Binder variants against 3-methyl-2-oxobutanoate hydroxymethyltransferase

The target is 3-methyl-2-oxobutanoate hydroxymethyltransferase from Siphonobacter, or possibly one domain of it. The site spans several strands and an adjoining helix, with hydrophobic side chains bordered by polar and charged ones.

Target sequence: MKKIVLTSVLGLSIFSVQAQQTEESAIRAVVDRLFEGMAKKDTNLVRSVFHPSARLQSAFVNRQGQPLLLSQSIDAFVKAIGSIPSDTNIEERLTSCEIRVDDRLATAWAFYEFYANKESSHKGVDAFQFYKTDQGWKIIQLSDTRRK

Starting minibinder, 93 residues: GVDEEELNRAKAELYDRLRDEKYIDPFMQLAIVYGLQQIVKAIRSGKPADFSVMYELFPKLSDEAKKAILDFLERFKGKSKIAKELYEKLKAM

Every structure and binding outcome here is predicted from a modelled complex, and none is measured. At the start, binder F27 sits among target M38, F77, I81 and F114. The preceding binder loop meets target F60, H122 and R146, while binder helix 3 runs past target Q72 and K79. Each variant edits the best design so far and is compared with it.

1. F27V shrinks the helix 2 side chain that rests against target M38, F77, I81 and F114. In silico, this should leave affinity about the same, and the edit is not kept. The binder shifts, with V27 against target F114 and A116 and binder residues 21 to 23 finding new contacts, which may offset the missing ring.

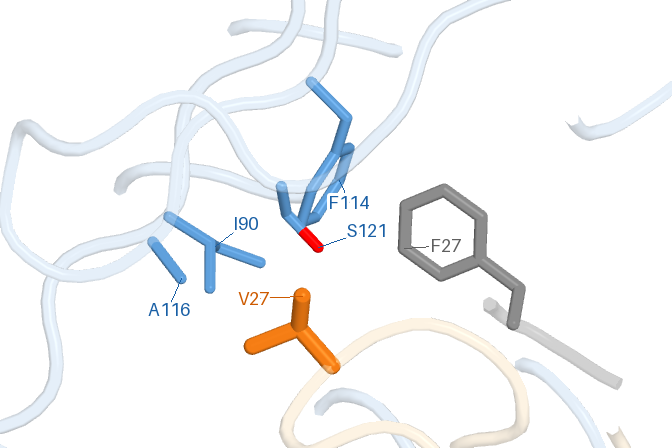
F27V near target I90, F114, A116 and S121, with the old side chain gray, the new one orange and target residues blue. The close-ups each come from a single predicted structure, whose polar contacts are dashed; a bond that most other predictions lack is treated as absent in the text.

2. I24F enlarges a loop residue lying on target F60, and A31E adds charge where helix 2 grazes target Q72, A76 and A80. The pair is predicted to reduce affinity sharply and is dropped. No reliable pose emerges. Glutamate may not fit the alanine's space, but either edit could be responsible.

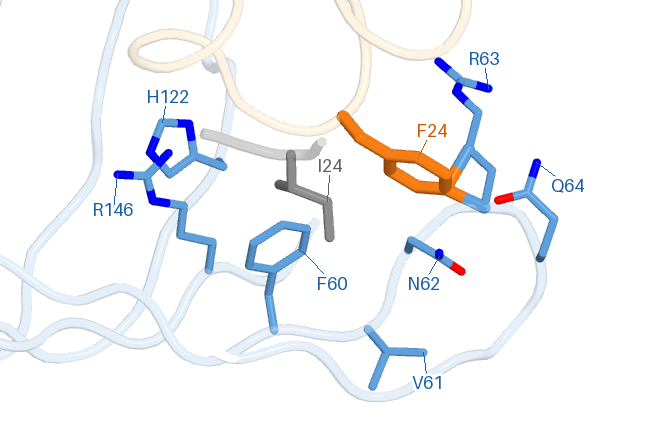
I24F with target F60, N62, H122 and R146.

3. I24W and V53Y put large aromatics in the loop by target F60 and in helix 3 by target A76 and K79. Together they are a large predicted loss for binding, and neither is kept. The binder cannot be placed with confidence, so crowding at either site is only a guess.

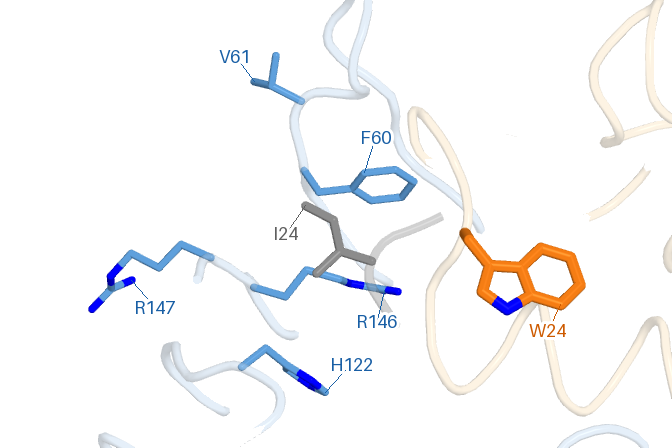
I24W, overlaid on the earlier pose, with target F60, H122 and R146.

4. Y34Q removes the helix 2 ring lying along target K79 and S83. Modelled with the target, this variant is seemingly a much weaker binder and is set aside. It has no dependable pose, which suggests that the broad ring helps seat the binder on the target helix in a way flexible glutamine cannot.

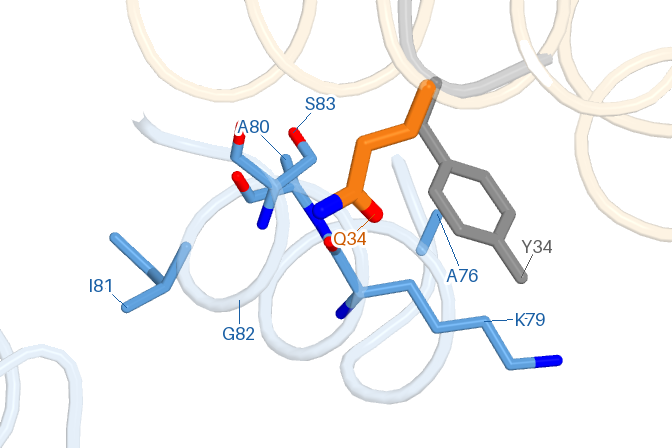
Y34Q, overlaid on the earlier pose, with target K79, A80 and S83.

5. D25F replaces a loop aspartate that sits near target D144, hydrogen-bonds to target S58 and forms a salt bridge with target R146. V53F enlarges the valine on target A76 and K79. In silico, the pair should lower affinity greatly, and it is dropped. The pose is uncertain, but lost polar contacts or added bulk could be the cause.

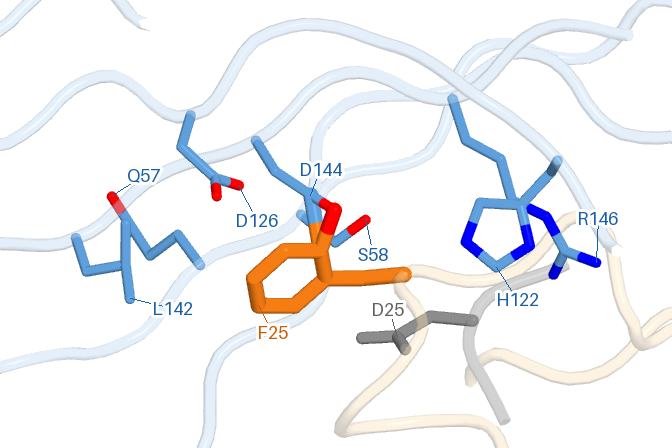
D25F with target S58, D144 and R146.

6. P26S changes the loop proline touching target F114 and H122. The substitution greatly enhances predicted affinity and is carried forward. In a shifted pose, S26 lies against target H122 and R146, binder K22 and Y23 reach target F60 and L68 respectively, and binder D25 makes a backbone hydrogen bond with target H122. A small, less rigid residue probably lets the loop settle more favorably.

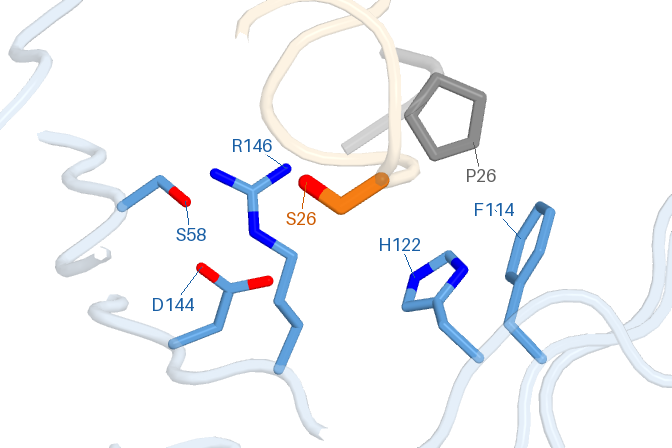
P26S with target F114, H122 and R146.

7. E21Q neutralizes a helix 1 glutamate hydrogen-bonded to target Q64, and L57F enlarges a helix 3 leucine on target Q72. The pair is a computed loss for binding and is not kept. Q21 adds a bond to target N62 and F57 adds contact with target L70, so the contacts do not explain the result.

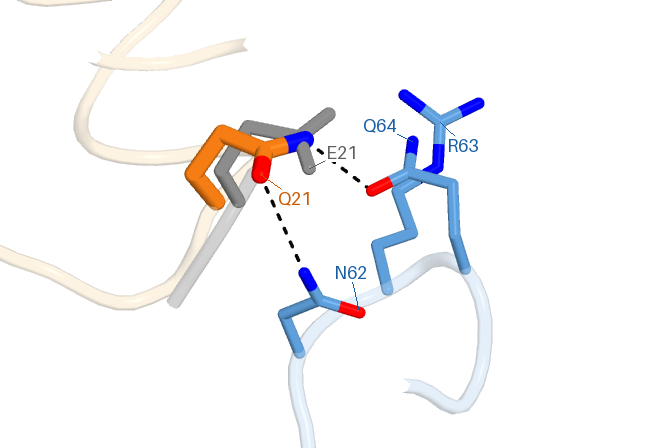
E21Q with target N62, R63 and Q64.

8. Y23F takes the hydroxyl off the loop tyrosine resting on target F60 and L68. The modelled variant appears to bind much more weakly, so tyrosine stays. The ring keeps both partners, but binder D25 loses its backbone bond to target H122, and binder M28 leaves target L142. The hydroxyl may help position the loop indirectly.

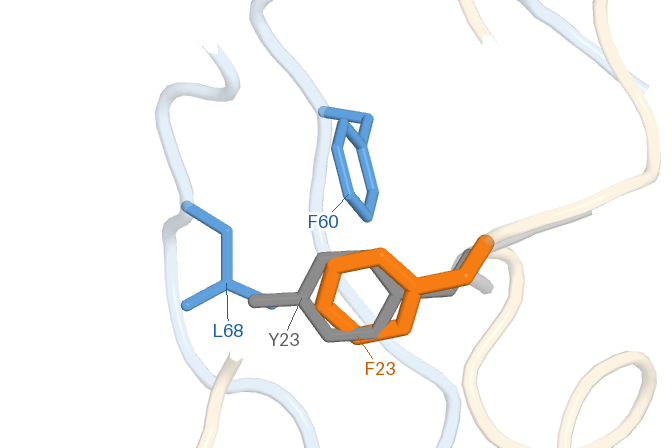
Y23F with target F60 and L68.

9. D25E lengthens the loop acid that has a backbone bond to target H122, and K60Q neutralizes a helix 3 lysine bonded to the backbone of target S71. In silico, they should raise affinity, and both are carried forward. E25 lies against target R146, Q60 keeps the bond while touching target L70, and binder E56 gains a salt bridge with target R55. Less positive charge near that arginine may help, though neither edit is tested alone.

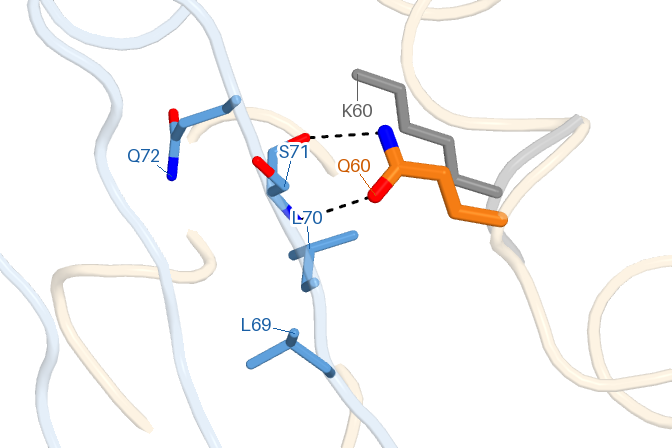
K60Q with target L70, S71 and Q72.

10. E21R reverses the charge of a residue bonded to target N62 and Q64, and Y23V removes the ring on target F60 and L68. The substitutions strongly reduce predicted affinity and are dropped. The binder shifts, and neither new side chain holds a steady contact. Valine is probably too short to replace the ring, and the arginine may add to the cost.

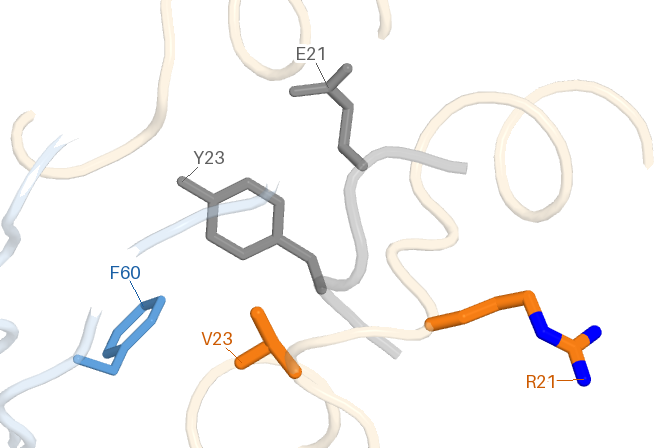
E21R and Y23V with target F60.

11. E25R reverses the charge lying against target R146. It is a large predicted loss for binding, so glutamate stays. R25 makes backbone bonds with target H122 and R146 but brings two positive charges together, and binder S26 loses touch with target H122. Repulsion is the likely cause.

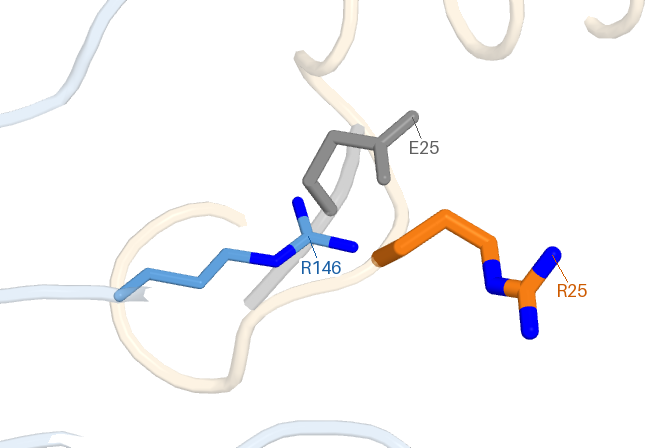
E25R with target R146.

12. E21Q, at the contact with target N62 and Q64, now comes with Q60R, at the contact with target L70 and S71. In the modelled complex this variant is seemingly a weaker binder, and it is set aside. Both positions keep their hydrogen bonds, but binder E56 loses its salt bridge with target R55. That fits a penalty for positive charge at binder position 60, although E21Q may contribute.

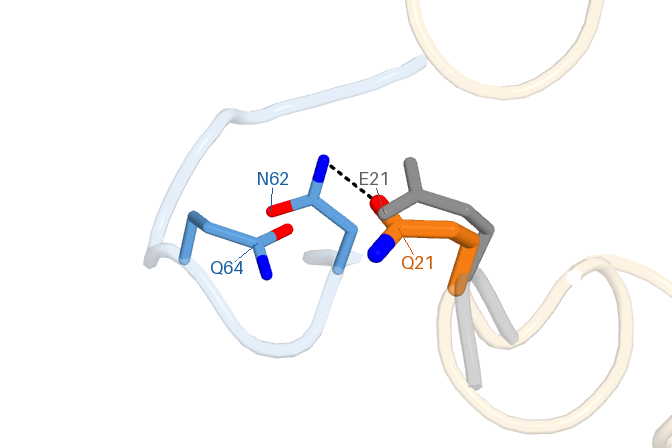
E21Q with target N62 and Q64.

13. S26L enlarges the serine against target H122 and R146, and L57Y replaces the leucine on target L70 and Q72. In silico, this should lower affinity greatly, and neither edit is kept. L26 moves to target F114 and Y57 bonds to target Q72, while the shifted binder loses its E21 hydrogen bonds. Leucine may undo the loop arrangement that serine allows, but its effect is not isolated.

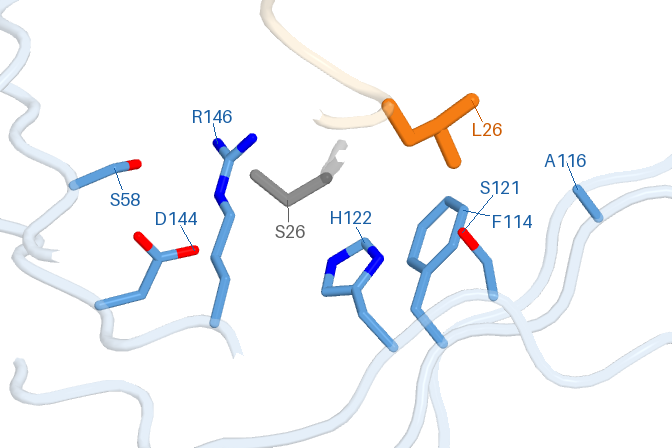
S26L with target F114, H122 and R146.

14. E25L removes the acid beside target R146, and V53M lengthens the valine on target A76. The pair reduces computed affinity sharply and is dropped. L25 makes a backbone bond with target H122 and M53 reaches target K79, but binder S52 and E56 lose their links to target K79 and R55 respectively. The added hydrophobic surface probably cannot repay those polar losses.

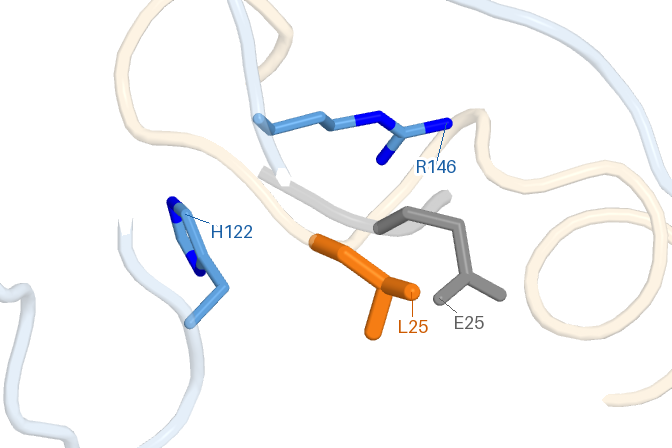
E25L with target H122 and R146.

15. I24L changes a loop residue with no steady target contact, and Q29D puts an acid where helix 2 only brushes target F60, L70 and R146. The pair is a predicted gain for binding and is carried forward. L24 still has no steady partner, but D29 forms a salt bridge with target R146, and binder E25 and F27 gain backbone bonds with target H122. The charge pair is the likelier explanation, though leucine may help shape the loop.

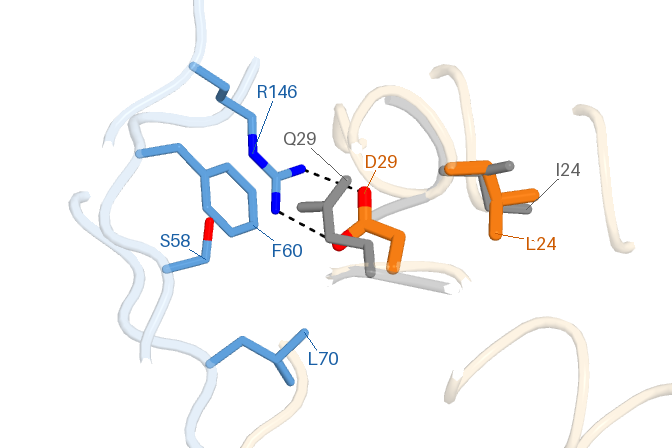
Q29D and I24L with target S58, F60, L70 and R146.

16. E25R is now made with binder D29 present, replacing a glutamate that has a backbone bond to target H122. The modelled variant seems a weaker binder and is not kept. R25 retains that bond, but binder F27 loses contact with target Y112 and H122. Positive charge again appears to suit this region poorly.

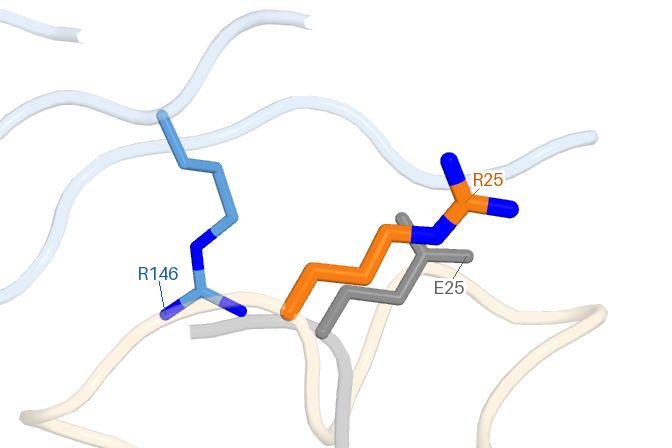
E25R with target R146.

17. E56H replaces the helix 3 acid that pairs with target R55 and hydrogen-bonds to target S73, and L57S shrinks the leucine on target Q72. In silico, they should lower affinity greatly, and both are dropped. H56 bonds to the backbone of target S71 and S57 to target Q72, probably a poor trade for the salt bridge and leucine packing.

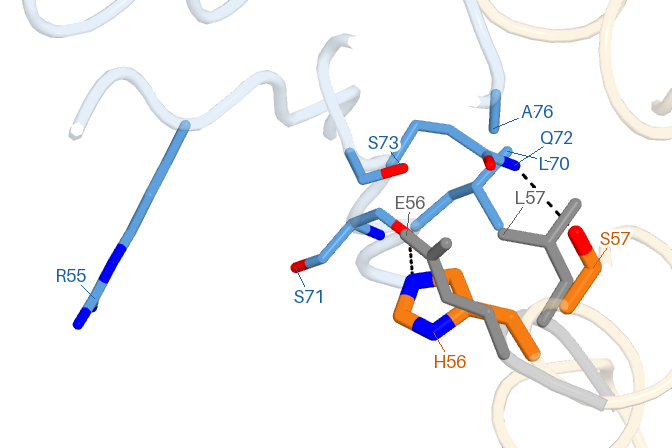
E56H and L57S with target R55, S71, Q72 and S73.

The best design overall is variant 15, which carries I24L, D25E, P26S, Q29D and K60Q. Its interface is modelled with confidence, and it is predicted to bind far better than the start.

Final sequence: GVDEEELNRAKAELYDRLRDEKYLESFMDLAIVYGLQQIVKAIRSGKPADFSVMYELFPQLSDEAKKAILDFLERFKGKSKIAKELYEKLKAM

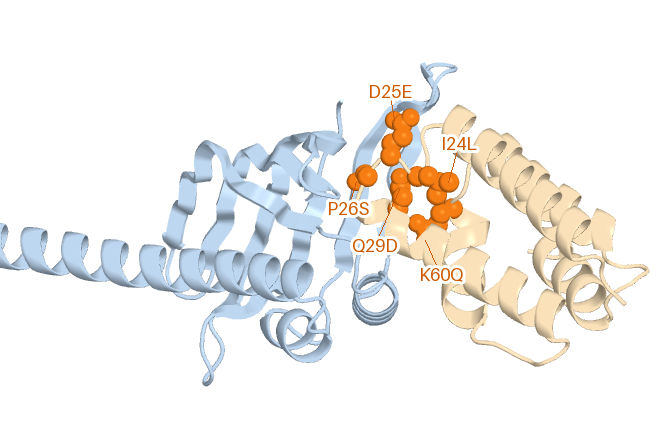
The final complex, with the target pale blue, the binder pale orange and side chains that differ from the start as orange spheres.

The predictions favor a hydrophobic center with well-matched charges around it. Binder F27 sits among target M38, F77, Y112 and F114, although valine is tolerated there in the starting design, and binder M28 covers target L56 and L142. Single edits support tyrosine at binder positions 23 and 34 and a small, flexible serine at 26.

Around that center, the favored binder has acids at 25 and 29 near target R146, an acid at 56 for target R55, leucine at 57 and neutral glutamine at 60. It also keeps glutamate at 21 for target N62 and Q64. Most of these preferences rest on paired edits, as does the caution against aromatics at binder position 24 and larger residues at 31 and 53. The clearest things to avoid are arginine at binder position 25 and the loss of binder Y23 or Y34.